Designing a nanobody against RsfS

The target is ribosomal silencing factor RsfS, from the Terrabacteria group: MTERLGQVLKALQNCLLTDIRIYDFRGFSPFFDFQILASAQNERQVHAAISHLQEGLVDEKIDHIEGLESSRWLLFDLGDILLHVLHKEEREYYQFEKLFIGREEIQVGDGTL

The starting nanobody, numbered sequentially like the target: QVQLVETGGGLVQPGGSLRLSCAASGFTFSRWGMGWARQVPGKGLEWVSYISTGGSTRYQDSVKGRFTISRDNAKSTVYLQMNSLKPEDTAVYYCATGASMGTGRIYALSWGQGTQVTVSS

Predicted complex (target, then binder):
Amino acid sequence: MTERLGQVLKALQNCLLTDIRIYDFRGFSPFFDFQILASAQNERQVHAAISHLQEGLVDEKIDHIEGLESSRWLLFDLGDILLHVLHKEEREYYQFEKLFIGREEIQVGDGTL
Amino acid sequence: QVQLVETGGGLVQPGGSLRLSCAASGFTFSRWGMGWARQVPGKGLEWVSYISTGGSTRYQDSVKGRFTISRDNAKSTVYLQMNSLKPEDTAVYYCATGASMGTGRIYALSWGQGTQVTVSS
Repeated sequence: MTERLGQVLKALQNCLLTDIRIYDFRGFSPFFDFQILASAQNERQVHAAISHLQEGLVDEKIDHIEGLESSRWLLFDLGDILLHVLHKEEREYYQFEKLFIGREEIQVGDGTL
Repeated sequence: QVQLVETGGGLVQPGGSLRLSCAASGFTFSRWGMGWARQVPGKGLEWVSYISTGGSTRYQDSVKGRFTISRDNAKSTVYLQMNSLKPEDTAVYYCATGASMGTGRIYALSWGQGTQVTVSS
């Protein structure tokens, strides 16, 4: 479990993303195990996450990405993990955290990545 | 707290109709696309229908023409009218929030507990 999340989080280190939040959906979701939210400062950083994640997940093809026409919200379908990379303004507009209230938030360990 | 509560399931004969309702609370309903997914016994979860924030609809081919999705933003409610029901429609139906994506693919981001629909003679 944490090994898979750790691989994804390590790959996110190079994307210059902030406010990374992880929500545990196991036992509640028939669709996936985790959702990850991350914010980007600008549209270029949102789009750049594609190549950075592909480089960081070397043994995995990322072939299911939604929102490619937008530089403000990309959804990466990694199978057991849904990763949302959003422009900071979109992050504030949608208020994803309200949608996930009641799910356990997994803490991103300070100094472990 | 986010809640999605499905009602309207039940037992119905082939050819019959049911209307499912999903009452939503705890989030800004009008900002999210909504949809219905179903869990057929022995098969995986599959999307049935989706309605965008602007009212655009999409349907799985097997239900197209028989099912109609609609939404009422003032009541924070989404509906699925199911007509001409077949035994293959038997499943647990889940109301879900969906991400509106350019490929027409639906991603459930939050969902309810489900309601059973059984189509049997």

All structures and effects on binding here are computed rather than measured, and may be mistaken.

Up, down, or flat: predicted binding after the nanobody substitutions M to R at position 101 and S to G at position 110? Down, with no reliable pose. In CDR3, M101 lies against target E66, W73 and L75, and S110 against target L99. Arginine brings charge to a partly oily patch and glycine removes a side chain, so either could be responsible.

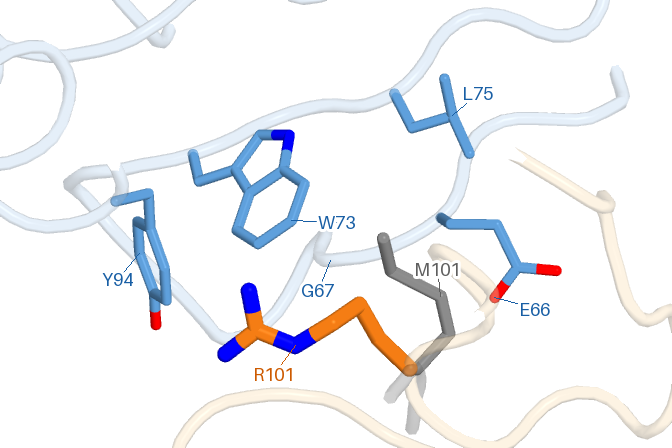
M to R at position 101 near target E66, W73 and L75, with the old side chain gray, the new one orange and target residues blue. Only one of the repeated predictions is pictured each time, with dashes for its possible hydrogen bonds; some don't hold up in repeat predictions, and the text doesn't count them.

Tighter or looser in the model after G to D at position 26? Tighter, and this becomes the current lead. Both residues at this CDR1 position only graze target K98, while binder A108 loses its packing on target F31. Attraction between aspartate and lysine might help, but no salt bridge appears.

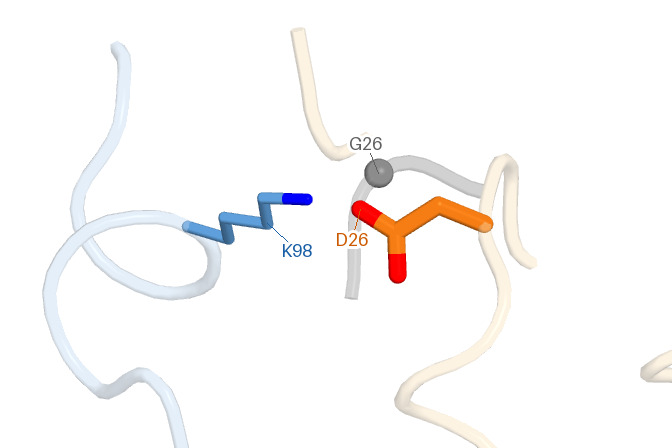
G to D at position 26 near target K98, with the old binder overlaid on the new pose.

Does the variant with W to Y at position 32 and Y to V at position 107 hold the target more tightly? Seemingly not; its predicted grip loosens sharply, leaving no trustworthy pose. Binder W32 nestles among target W73, Y94, F96 and L99. Binder Y107 packs against target E66, L75, D77 and L82 and hydrogen-bonds to D77. Both replacements are smaller and valine has no hydroxyl, so both sites may suffer.

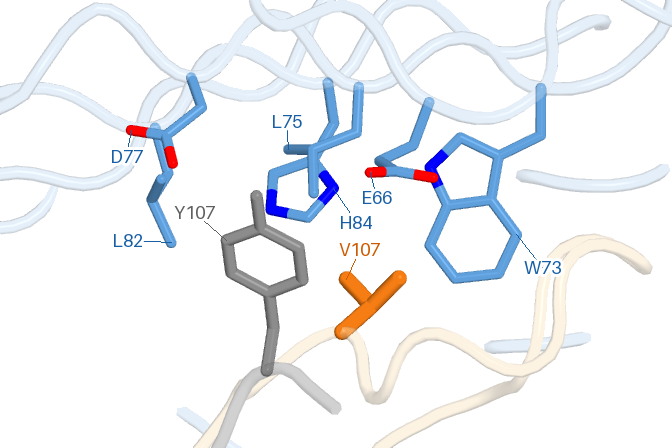
Y to V at position 107 near target E66, L75, D77 and L82.

Up, down, or flat: predicted binding after L to M at position 109? Far down, and the pose becomes uncertain. Binder L109 rests on target H84 and L99, and its backbone hydrogen-bonds to target Q35. Methionine is also hydrophobic, which suggests that leucine's branched shape matters.

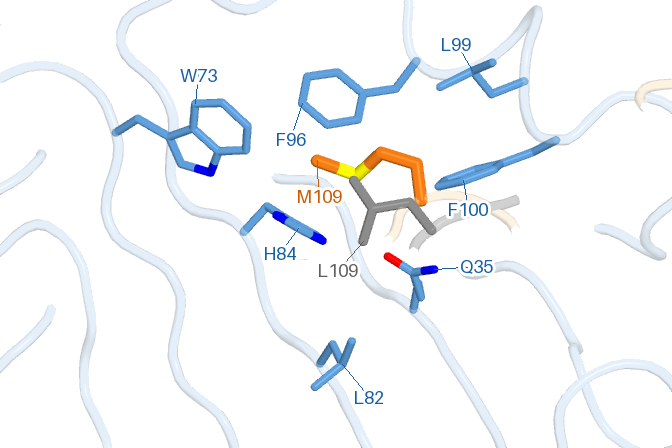
L to M at position 109 near target Q35, H84 and L99.

Tighter or looser in the model after D to G at position 26 and T to W at position 97? Much looser, with no dependable pose. Restoring glycine undoes the earlier gain, but the starting design docks with it, so suspicion falls on tryptophan. Binder T97 sits against target L99, where a double ring may not fit.

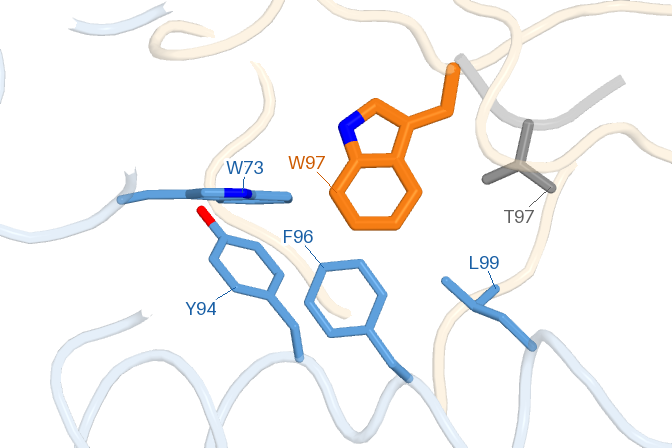
T to W at position 97 near target W73, F96 and L99.

Does the variant with D to P at position 26 and Y to M at position 107 hold on more tightly? Seemingly not; its predicted grip loosens and its placement is unclear. Proline removes the charge near target K98 and constrains CDR1, while methionine lacks the hydroxyl that binder Y107 offers target D77. This round cannot separate the two effects.

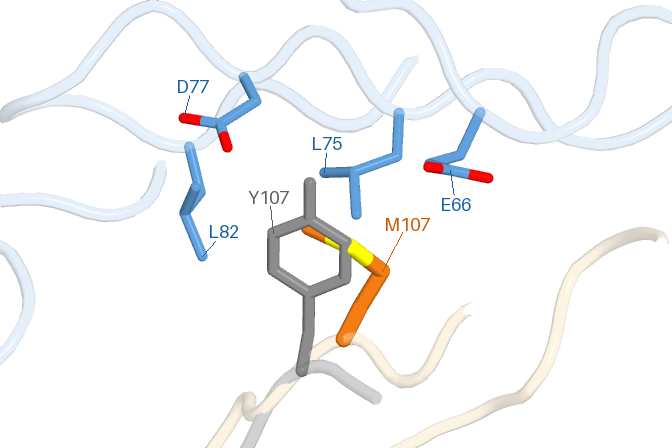
Y to M at position 107 near target E66, L75, D77 and L82.

Up, down, or flat: predicted binding after Y to I at position 107 and L to D at position 109? Far down, without a credible pose. Isoleucine cannot make tyrosine's hydrogen bond to target D77, and aspartate puts a charge where leucine meets target H84 and L99. Burying that charge is probably costly, though either substitution could hurt.

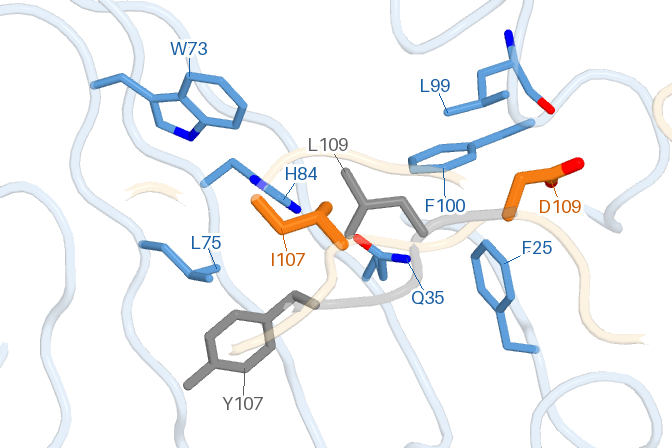
Y to I at position 107 and L to D at position 109 near target Q35, L75, H84 and L99.

Tighter or looser in the model after F to N at position 27 and R to N at position 31? Much looser, and no pose stands out. Binder F27 leans on target K98, while binder R31 lies along target Y93 and hydrogen-bonds to its backbone. Short, polar asparagines probably supply neither the ring's surface nor arginine's reach.

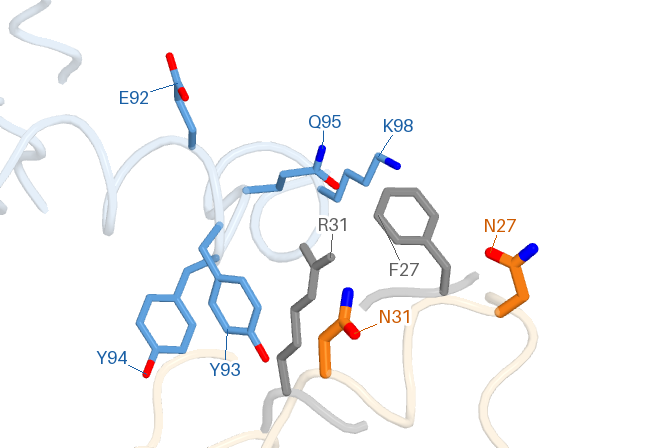
F to N at position 27 and R to N at position 31 near target Y93 and K98.

Does the variant with L to R at position 109 hold on more tightly? Seemingly not; its predicted grip is far weaker, with no settled pose. A long, charged side chain appears poorly suited to leucine's seat against target H84 and L99.

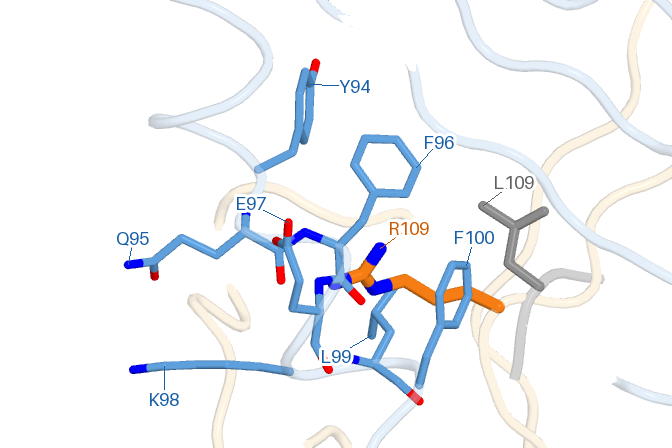
L to R at position 109 near target F96, L99 and F100, with the variant overlaid on the earlier design's pose.

Up, down, or flat: predicted binding after T to R at position 97? Down. Arginine still packs against target L99, but contacts shift elsewhere. Binder M101 gains a backbone hydrogen bond to target E66, binder R105 a salt bridge with target D63, and binder A108 contact with target F31. Meanwhile binder F27 leaves target K98, and binder T103 loses its packing and hydrogen bond with target E66. As with tryptophan, extra bulk may unsettle the surroundings.

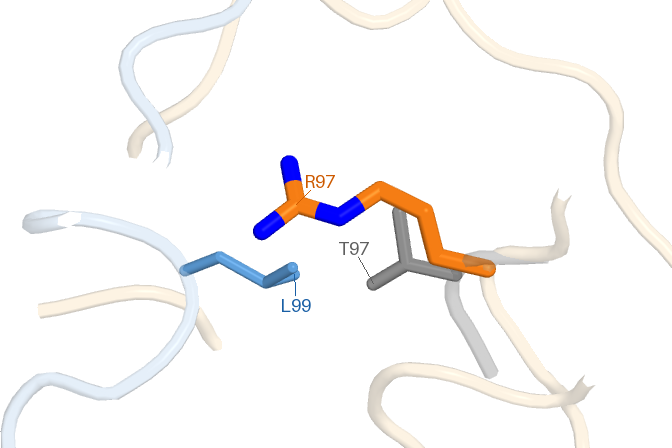
T to R at position 97 near target L99.

Tighter or looser in the model after A to V at position 99 and R to Y at position 105? Tighter, and both enter the current lead. Valine keeps alanine's contact with target W73 and offers the ring more hydrophobic surface. Tyrosine gives up arginine's salt bridge with target D77 and only brushes target E66. This round alone cannot assign the credit.

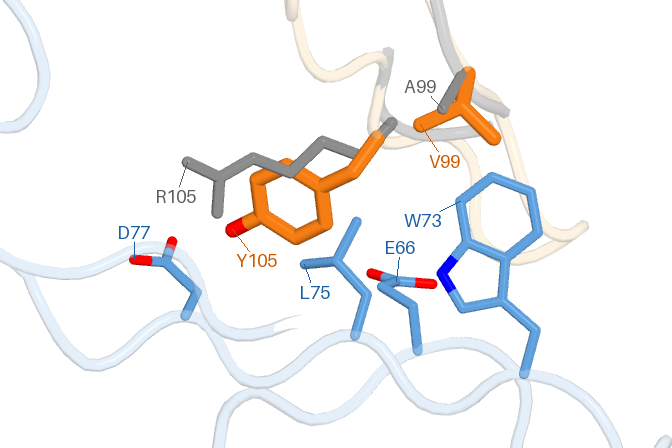
A to V at position 99 and R to Y at position 105 near target E66, W73 and D77.

Does the variant with Y to R at position 105 hold on more tightly? Seemingly not; its predicted grip stays similar, so tyrosine remains. Arginine regains the salt bridge with target D77 and hydrogen-bonds to target H64, while binder Q3 meets target I101. These contacts bring no net benefit, perhaps because water competes for the polar groups. Since this variant keeps binder V99, the valine probably accounts for the previous gain.

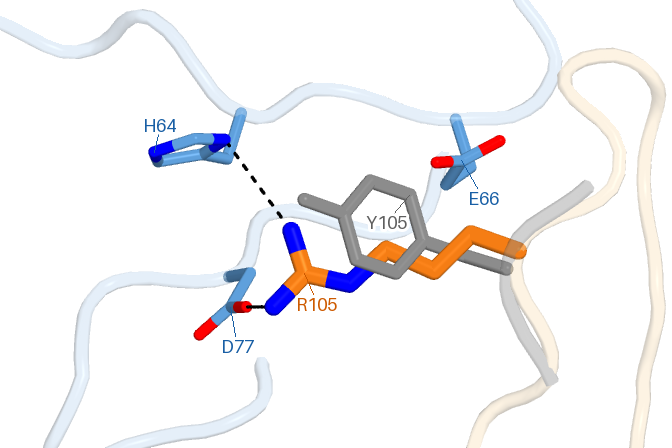
Y to R at position 105 near target H64, E66 and D77.

Up, down, or flat: predicted binding after A to K at position 108? Flat, so the current lead stands. Lysine, like alanine, scarcely reaches target F32, which may be why its charge is tolerated. Binder W111 loses its hydrogen bond to the backbone of target F28.

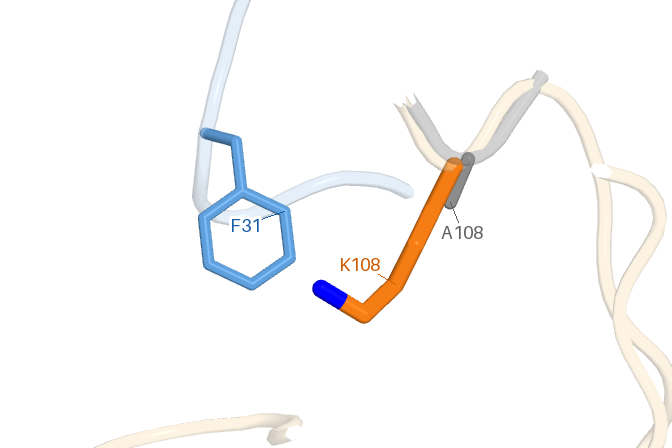
A to K at position 108 near target F31.

Tighter or looser in the model after Y to F at position 105 and L to F at position 109? Much looser, with no convincing pose. Binder Y105 hardly meets target E66 and can be exchanged for arginine, so its hydroxyl probably matters little. The likelier cause is a rigid ring forced into leucine's place against target H84 and L99.

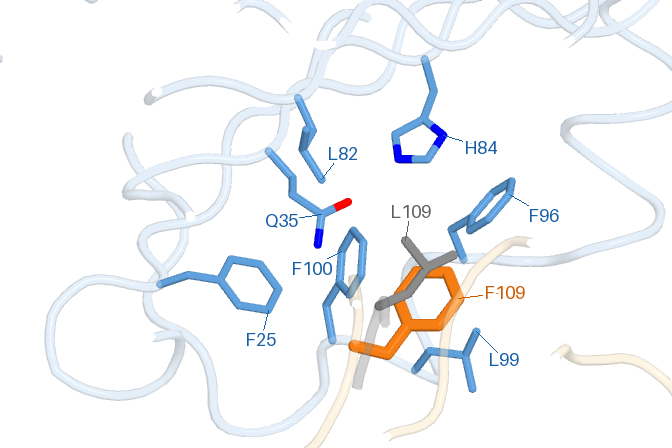
L to F at position 109 near target Q35, H84, L99 and F100.

Does the variant with A to L at position 108 hold on more tightly? Seemingly yes, in the prediction, and it becomes the current lead. Leucine also only skims target F32, and binder W111 loses the same hydrogen bond as with lysine. The contacts do not explain the gain.

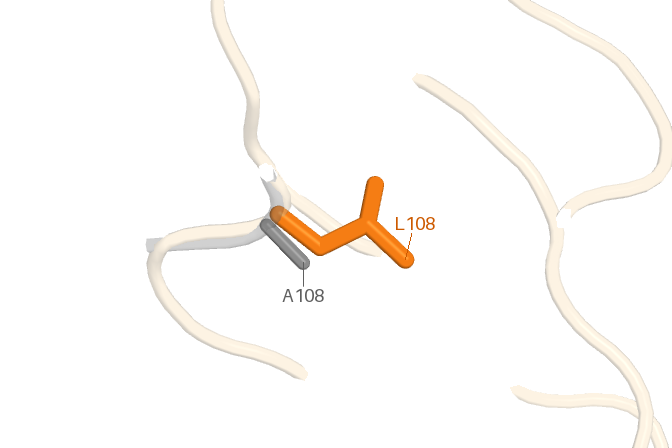
A to L at position 108, with no target residue close enough to be drawn.

Up, down, or flat: predicted binding after M to V at position 101 and T to S at position 103? Up, and both are carried forward. Methionine spans target E66, G67, W73 and L75, whereas valine meets only E66. Serine loses threonine's hydrogen bond to target E66 and barely reaches it, and binder Y107 also stops packing there. Smaller side chains might let CDR3 settle more comfortably, but the contacts show no reason for the gain, and neither substitution is tested alone.

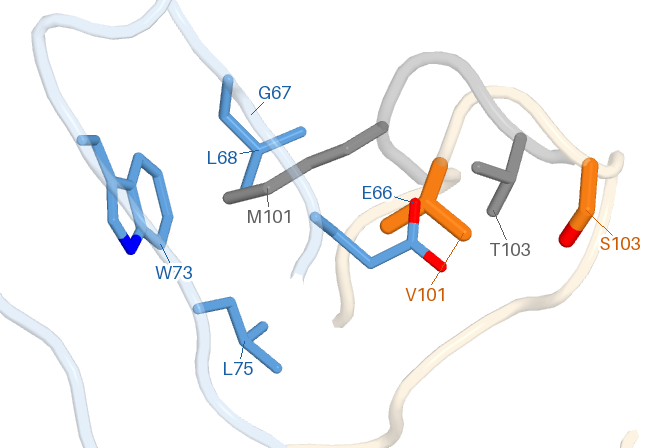
M to V at position 101 and T to S at position 103 near target E66, G67, W73 and L75.

Tighter or looser in the model after L to I at position 109? Looser, so leucine stays. Isoleucine preserves the backbone hydrogen bond to target Q35 but packs against target F100 instead of L99. Moving the branch by one carbon seems enough to disturb the fit.

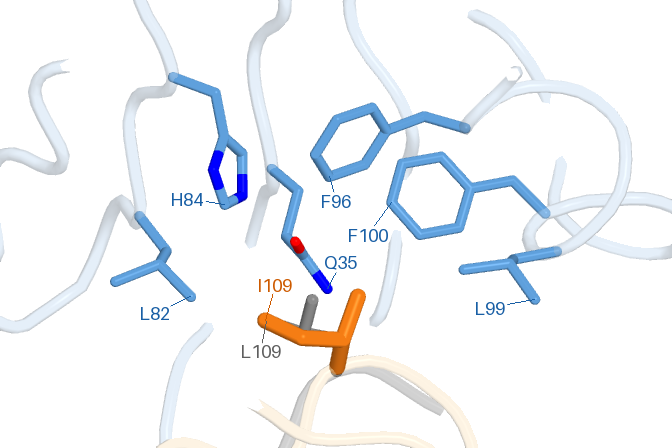
L to I at position 109 near target Q35, L99 and F100.

The best design overall carries D26, V99, V101, S103, Y105 and L108. It is predicted to bind far better than the starting nanobody, with a confidently modelled interface: QVQLVETGGGLVQPGGSLRLSCAASDFTFSRWGMGWARQVPGKGLEWVSYISTGGSTRYQDSVKGRFTISRDNAKSTVYLQMNSLKPEDTAVYYCATGVSVGSGYIYLLSWGQGTQVTVSS

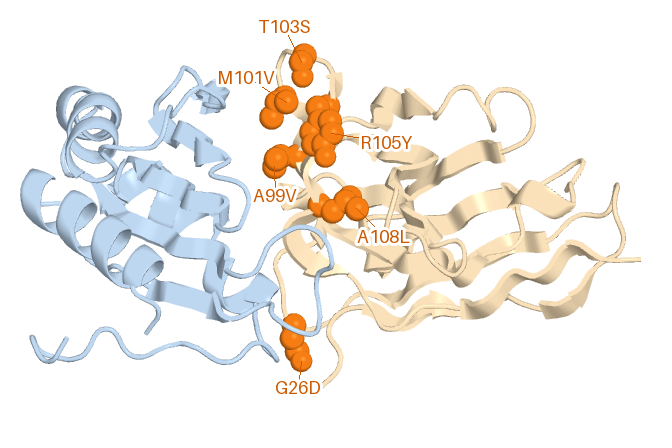
The final complex, with the target pale blue, the binder pale orange and side chains that differ from the start as orange spheres.

The predictions favor a binder that fits closely around target L99 and the neighboring aromatics W73, Y94 and F96. Binder F27, W32, T97 and L109 surround target L99, and a modest hydrophobic side chain, binder V99, suits target W73. Position 109 appears to need leucine, since even methionine and isoleucine fall short, and position 97 does best staying small. Binder Y107 covers target L75 and L82 while hydrogen-bonding to D77, and binder R31 engages target Y93. These two, like binder F27 and W32, look worth keeping, though they are only ever replaced in paired substitutions. Framework residues L45 and W111, never varied, rest on the target loop from F28 to F31.

The edges allow more freedom. There the predictions favor aspartate at binder position 26, leucine at 108, and valine with serine at 101 and 103, while 105 accepts tyrosine or arginine. They argue against bulk or charge at 97 and 109, against shrinking the aromatic anchors, and against assuming that an extra salt bridge or hydrogen bond will improve predicted binding.